An antibody Fv against Stenotrophomonas phosphoglycerate kinase

The starting design is an antibody Fv whose heavy chain (HC) lies mainly against strands of the target, phosphoglycerate kinase from Stenotrophomonas, while its light chain (LC) lies mainly along a helix. All structures and outcomes here are model predictions, untested by experiment.

Target, possibly a single domain: MGLDMFAGKTRKDVVDNTAVPIMEWRKHPDLHGYMQALYASRSGCKDPMKFNKKPLFLSRQDLEDLRQAVLSGQLPKTEGHFFGESLPEEQHFDLIFIDGACRLIDQGWNVFYDSWW

Starting Fv: VH: DVQLQESGPSLVKPSQTLSLTCSVTGDSVERRYWSWIRKFPGNRLEYMGYVSYSGSTYYNPSLKSRISITRDTSKNQYYLDLNSVTTEDTATYYCANWELQYWGQGTLVTVSA VL: DIVLTQSPATLSVTPGNSVSLSCRASQSVTYYLHWYQQKSHESPRLLIKYASYLVSGIPSRFSGSGSGTDFTLSINSVETEDFGMYFCQQSLDQPYTFGGGTKLEIK

A model of the two together, with the target as the first chain:
């Protein structure tokens, strides 16, 4: 058991069974912490446990902001039960995710982050 | 590490249903995504679809009306059913994880009268 | 569907020489392009993921490059164990698609 992290795409404004996965991370808590902070800023909900299994849609601007955070080393240092530790090579896969997601948004898809722990 | 193994009949008659089982060890079919892929004579690979951790499925549109992928979490297995087969469905069938990093050994299914 | 076109279809090489295999996509897949080796009677073996990332356990003589629509798998100093089929596969859009393959054979 531990942190499972996914990104997906859908043509809809909600995540249902038609959503398609596009990326998976194993134990990248610093990316998760970034996403949790973004979720909290939008929902007003500060309880991290309320983010569990809650999809977070990412706009093109959100992805560009994330890119700058990744490139500048500003993902928040994040801990949790069985979350593990973010490794340096995850930065590169983060940038790969962002490039793919931006392409998909330009093609009319909606992109989201989802997780469970 | 994750291991996958296909099982099922090697010969199926036209118009019948091709049914295969993938047995998974080292991970749970309740997590992540689990795929079926087939390789035709002549080295053409086709991604058939997946079943997800929630039980949701994706099917290649080329197969949508004929394909079903299901799972049994108590046996840690997932399944392929392909209805109304023809000789053009003769192929080696593989199960694999979603990332297509871990593959079963493959099973040749021949569709012949 | 995104079509992946591999060239050449067959590549004959003497062990010790270096080779490059090409994969071209009908539309951009960014970096979502992966390379597999498949020997006779074996399952595909993932070599390179996301265009250039060597999978753990794969010999360092394998490398990948490219992005968008044009990708290359390179093998420095081919060994006899390297002969077989090589496939590219894209994972940006469903259905995932594979190239038609390049057969690497002894000259």

Numbering is sequential along each chain, not by an antibody scheme. Binder residues carry HC or LC, and all others are the target's. The HC covers the strand from Pro21 to Glu24 and pairs arginines with Asp4 and Glu24. The LC covers the helical face of Phe93, Ile96, Gly100 and Leu104. Each mutant is compared with the parent, the best design up to that point.

The first mutant combines HC S56V, HC E99D and LC S28N. In the parent, HC Ser56 touches Asn17, HC Glu99 sits near the similarly charged Glu24, and LC Ser28 rests on Arg103. Predicted binding is essentially unchanged. The valine keeps Asn17, the shorter aspartate withdraws from Glu24, and the asparagine adds a backbone hydrogen bond with Arg103. LC Leu92 loses Gly100, so small gains and losses may cancel.

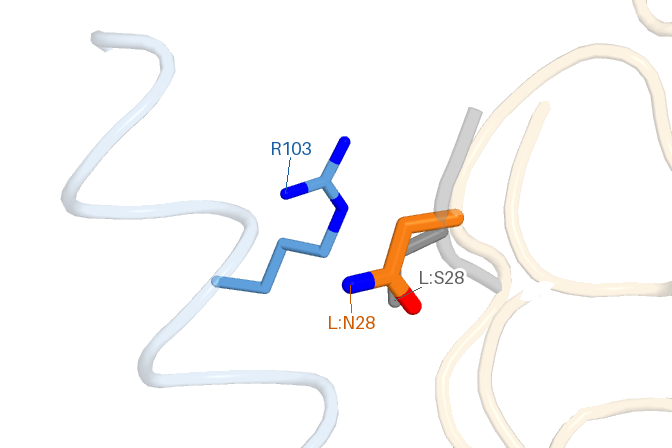
LC S28N beside Arg103, with the old side chain gray, the new one orange and target residues blue. Dashes in these pictures mark polar contacts in a single prediction; only those that persist from model to model count as bonds in the text.

HC R32G and HC W98R come next. HC Arg32 forms salt bridges with Asp4 and Glu24, while HC Trp98, in CDR-H3, spans Pro21 to Glu24. Again, predicted affinity hardly moves. The glycine makes no lasting contact, but the new arginine packs against Pro21 and pairs with Glu24, perhaps making up for the charge removed.

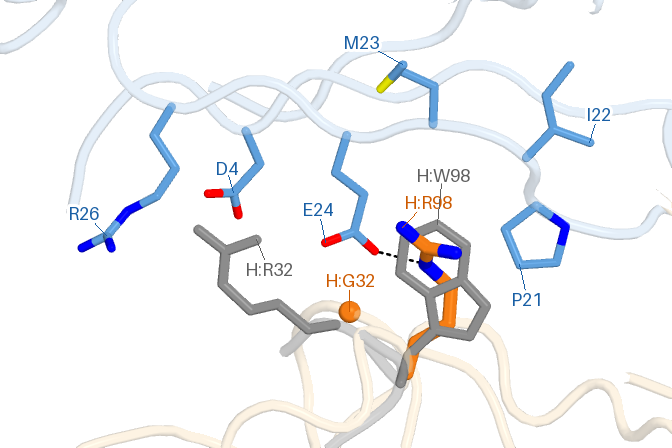
HC W98R and R32G with Asp4, Pro21 to Glu24, and Arg26.

LC S28W, Y31L and D93Q replace a serine against Arg103, a tyrosine against Ile96 and an aspartate paired with Lys9. Predicted binding is greatly reduced. The model cannot place this mutant reliably. Added bulk, lost aromatic packing and lost charge are all possible causes.

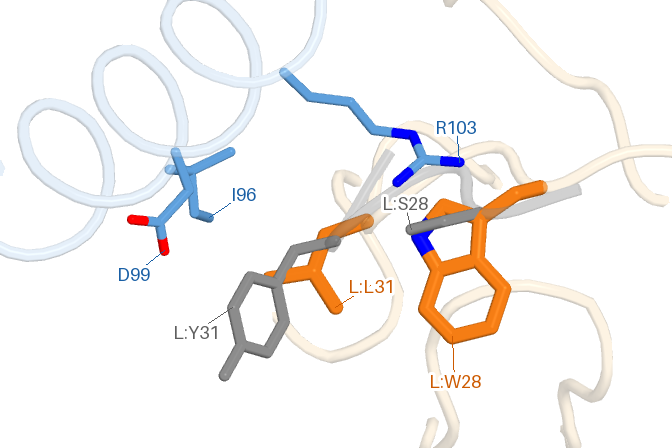
LC Y31L and S28W with Ile96, Asp99 and Arg103.

LC Y53L exchanges a CDR-L2 tyrosine that lies against Phe93. The mutant underperforms in silico. Leucine still reaches Phe93 and also touches His92, so touching more residues need not help. A flat ring may suit Phe93 better than a branched chain does.

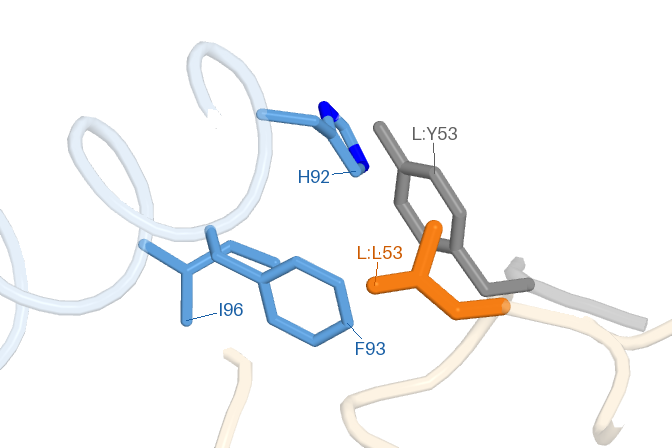
LC Y53L with His92, Phe93 and Ile96.

LC Y32E puts an acid in place of the CDR-L1 ring that covers Met23, Ile96 and Gly100. This is predicted to impair binding severely, and no dependable pose emerges. The likely reason is that a carboxylate must shed water to enter this nonpolar patch and finds no compensating charge there.

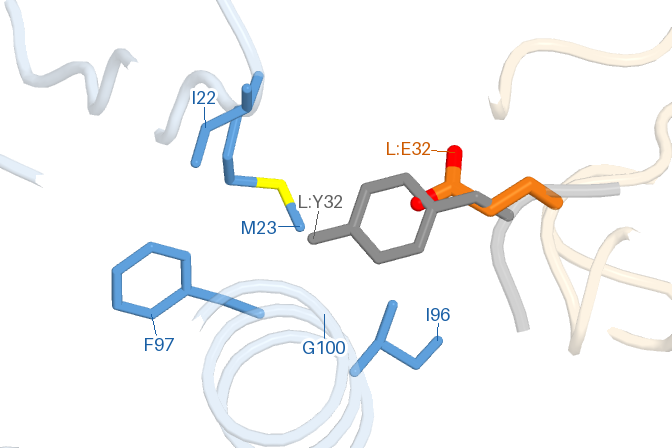
LC Y32E with Ile22, Met23, Ile96, Phe97 and Gly100.

HC Y50F removes the hydroxyl from a CDR-H2 tyrosine resting on Pro21. Predicted binding is improved, and this mutant becomes the parent. The phenylalanine keeps Pro21 and also reaches Val20. Both are nonpolar, so a ring without a polar tip plausibly settles against them more easily.

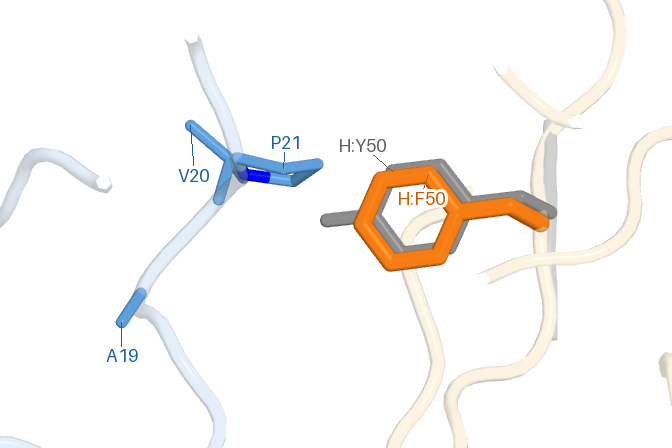
HC Y50F with Ala19, Val20 and Pro21.

HC Y33N and Y53F alter two more tyrosines, the first against Phe6 and Pro21, the second against Trp116. Predicted affinity is much lower, with no trustworthy placement of the Fv. Asparagine gives up far more packing surface than phenylalanine does, making it the likelier cause, though neither replacement is tried alone.

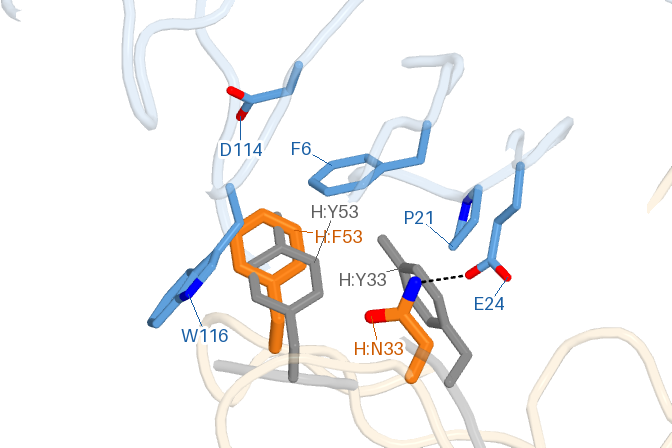
HC Y53F and Y33N with Phe6, Pro21, Glu24, Asp114 and Trp116.

HC W98F shrinks the ring lying along Pro21, Ile22, Met23 and Glu24. The mutant performs about as well as the parent in silico and is not adopted. Phenylalanine loses Ile22 but holds the rest, suggesting that a smaller aromatic suffices in this setting.

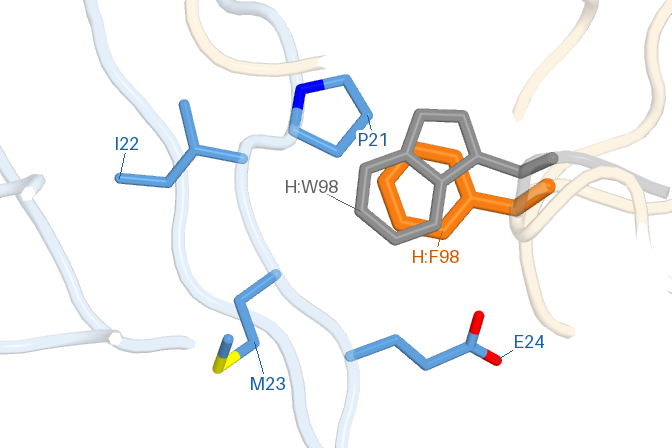
HC W98F with Pro21, Ile22, Met23 and Glu24.

HC Y53R and LC Y32F change the tyrosine on Trp116 and the one over Met23, Ile96 and Gly100. Together they are predicted to improve binding, and both pass into the new parent. The arginine keeps Trp116 and takes over the Glu24 salt bridge from HC Arg32 and the Phe6 contact from HC Tyr33. The phenylalanine retains the tyrosine's nonpolar partners. Either a better-placed charge or a more hydrophobic ring could explain the gain.

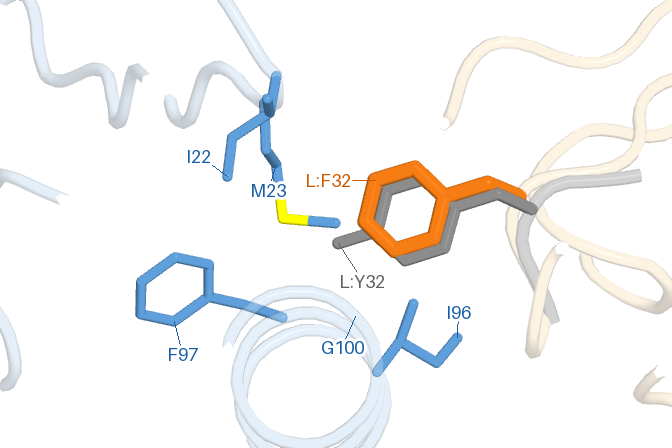
LC Y32F with Ile22, Met23, Ile96, Phe97 and Gly100.

The next mutant carries HC R32L, LC F32S and LC Y53R. These replace an arginine paired with Asp4, the ring over Met23, Ile96 and Gly100, and the tyrosine on Phe93. It underperforms by a wide margin in silico. The Fv shifts, with the leucine on Phe6, the new arginine paired with Glu90 and the serine only grazing Ile22. HC Phe50 leaves Pro21, and HC Arg53 trades Glu24 for Asp114. The new salt bridges apparently cannot make up for the lost contacts.

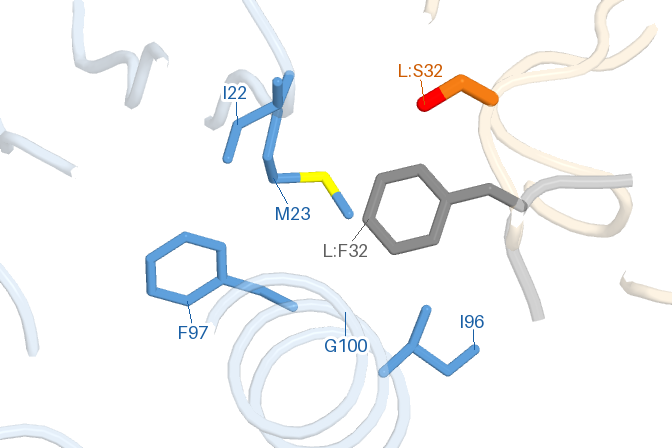
LC F32S with Ile22, Met23, Ile96, Phe97 and Gly100.

HC R31M and W98K remove an arginine that touches Met1 and pairs with Asp4, along with the tryptophan spanning Pro21 to Glu24. Predicted binding is reduced. Methionine finds no stable partner, and lysine keeps only Pro21, without the Glu24 pairing that arginine achieves there. HC Arg32 also lets go of Asp4, and LC Phe32 of Met23. Lost charge pairing and thinner packing probably both contribute.

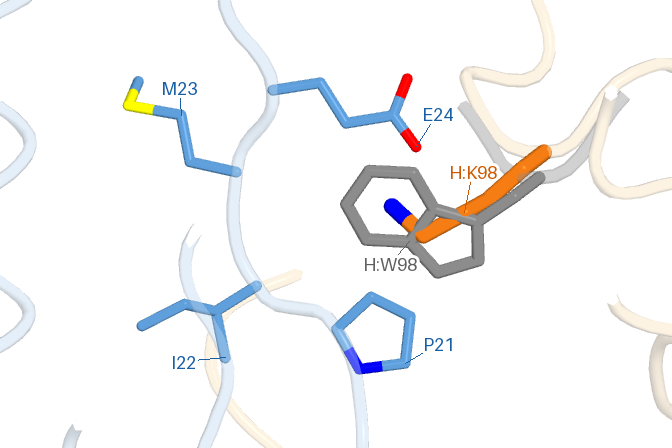
HC W98K with Pro21, Ile22, Met23 and Glu24.

LC L92W enlarges a CDR-L3 leucine that contacts Gly100 and Leu104 and makes a backbone hydrogen bond with Lys9. Predicted affinity is lower. Tryptophan adds Arg103, but the Lys9 bond disappears, LC Thr30 and LC Phe32 lose Gly100, and HC Arg53 loses Glu24. Glycine lets a binder approach a helix closely, and the large ring may push its neighbours away.

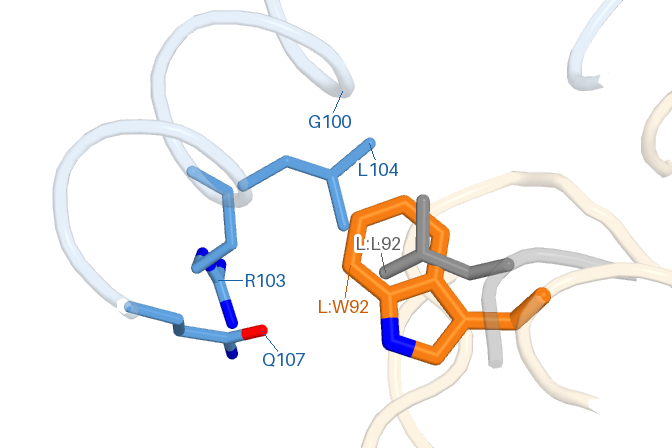
LC L92W with Gly100, Arg103, Leu104 and Gln107.

LC Y31N, F32Y and S52M change the tyrosine on Ile96, the phenylalanine over Met23, Ile96 and Gly100, and a serine that just brushes His92. The combination is predicted to impair binding. Asparagine keeps Ile96, the restored tyrosine misses Met23, and methionine has no consistent contact. LC Tyr53 gains a hydrogen bond to His92, but this may not offset weaker packing by CDR-L1.

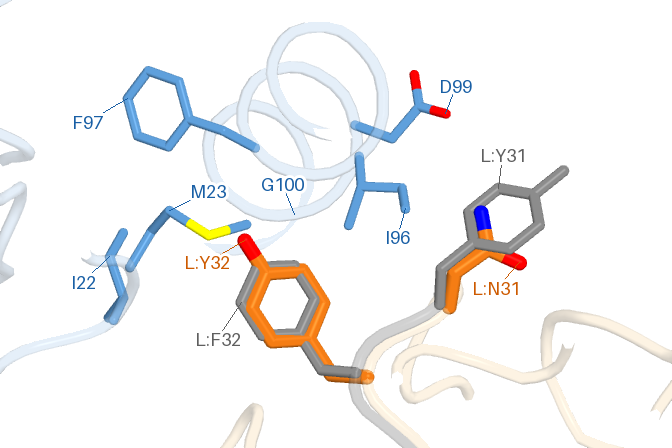
LC F32Y and Y31N with Ile22, Met23, Ile96, Phe97, Asp99 and Gly100.

HC Y33R replaces a tyrosine that now touches only Pro21. Predicted binding is about the same, so the parent stays. Arginine preserves that packing and adds a salt bridge to Glu24, while LC Phe32 loses Met23. Since HC Arg53 already pairs with Glu24 in the parent, another positive charge may add little.

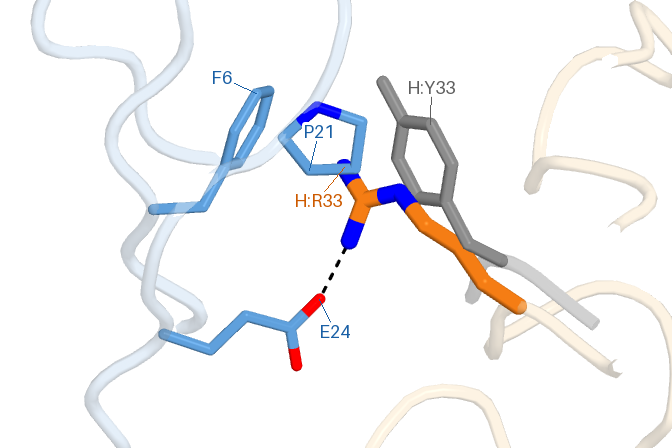
HC Y33R with Phe6, Pro21 and Glu24.

HC F50Y, HC W98R and LC L92Y act on the ring against Val20 and Pro21, the tryptophan along the same strand, and the leucine by Lys9, Gly100 and Leu104. Predicted binding is sharply reduced, and the pose is too uncertain to interpret. Undoing a favorable replacement and enlarging LC Leu92 are both suspect. HC W98R is tolerated alongside HC R32G, so its share is unclear.

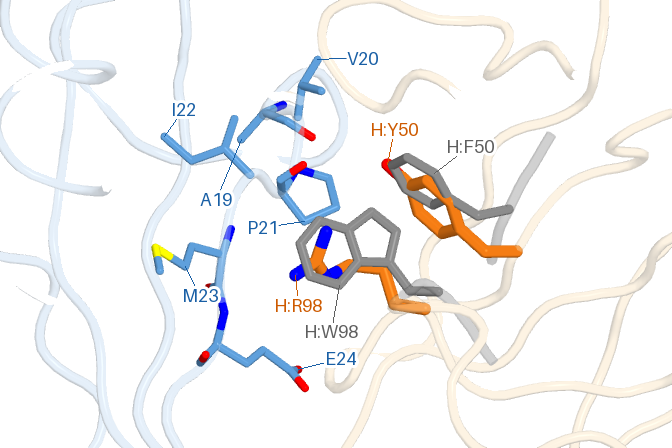
HC W98R and F50Y with the stretch from Ala19 to Glu24.

HC E30K reverses the charge of a glutamate that scarcely reaches Trp116. Predicted affinity is effectively unchanged, and the replacement is not kept. Lysine lies against Trp116 but forms no salt bridge, which suggests a peripheral position where charge matters little.

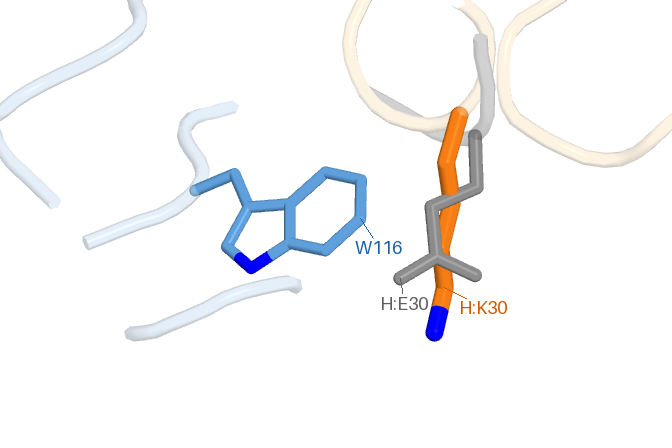
HC E30K beside Trp116.

HC Y33R returns with HC S52R and LC Y31E. The parent's tyrosines touch Pro21 and Ile96 respectively, and its serine has no regular partner. This mutant outperforms the parent in silico and takes its place. HC Arg33 again packs against Pro21 and pairs with Glu24, while HC Arg52 hydrogen bonds to the backbone of Asn17 and Ala19. LC Glu31 keeps Ile96 but lies near the negative Asp99, and LC Asp93 loses Lys9. As HC Y33R alone is neutral, the new grip on the loop backbone is an attractive explanation, though it is not isolated.

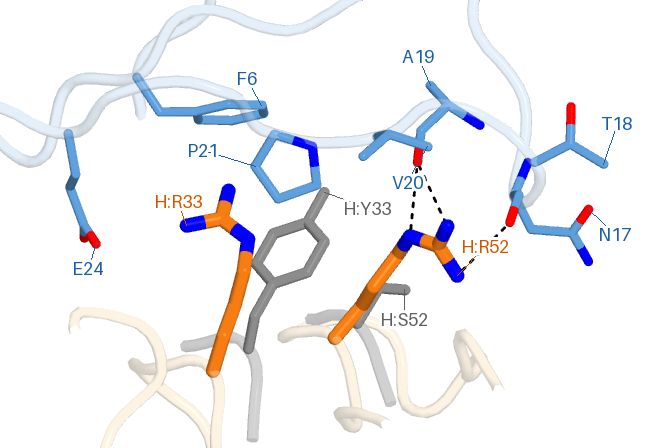
HC Y33R and S52R with Phe6, Asn17 to Pro21, and Glu24.

HC R53F and W98F replace an arginine that now only skims Asp4 and Phe6, and the tryptophan across Pro21 to Glu24. Predicted binding is reduced. HC Phe53 meets Phe6 and LC Asp93 regains Lys9, but HC Phe98 holds only Pro21. The smaller ring, harmless in an earlier parent, may fit less well here, or the lost positive charge may matter.

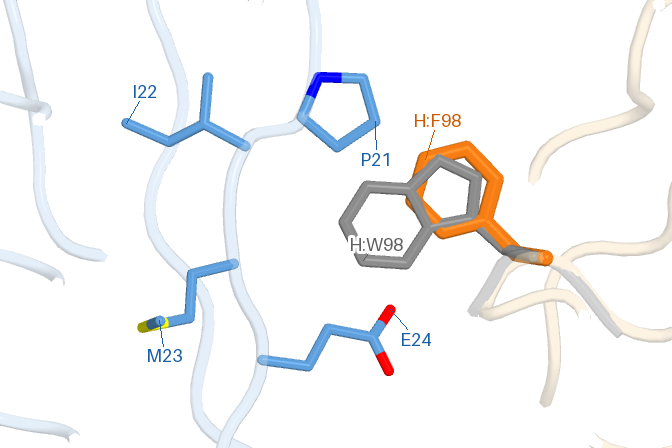
HC W98F with Pro21, Ile22, Met23 and Glu24.

The best design overall carries HC Y33R, Y50F, S52R and Y53R with LC Y31E and Y32F. Its interface is modelled with confidence, and its predicted binding is greatly improved over the start.

Final Fv: VH: DVQLQESGPSLVKPSQTLSLTCSVTGDSVERRRWSWIRKFPGNRLEYMGFVRRSGSTYYNPSLKSRISITRDTSKNQYYLDLNSVTTEDTATYYCANWELQYWGQGTLVTVSA VL: DIVLTQSPATLSVTPGNSVSLSCRASQSVTEFLHWYQQKSHESPRLLIKYASYLVSGIPSRFSGSGSGTDFTLSINSVETEDFGMYFCQQSLDQPYTFGGGTKLEIK

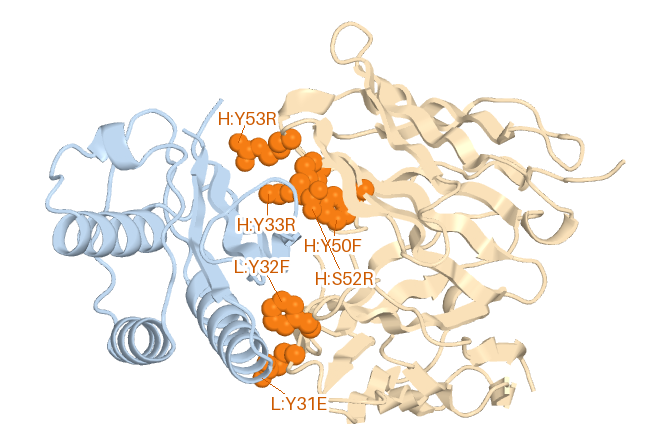
The final complex, with the target pale blue, the binder pale orange and side chains that differ from the start as orange spheres.

For this target, the predictions favor a nonpolar centre bordered by positive charge. LC Phe32 covers Met23, Ile96 and Gly100, HC Phe50 rests on Pro21, and HC Trp98 spans the strand, where phenylalanine is tolerated in one setting. LC Tyr53 is preferred to leucine against Phe93, and LC Leu92 to larger rings beside Gly100. Arginines at HC 31, 32 and 33 meet the acidic Asp4 and Glu24, and one at HC 52 reaches the loop backbone, although their individual value is uncertain.

The predictions argue against acidic or small polar residues at LC 32, extra bulk at LC 92, and giving up both the Asp4 pairing and the strand packing. Throughout, they favor preserving the central fit over adding a contact at its expense.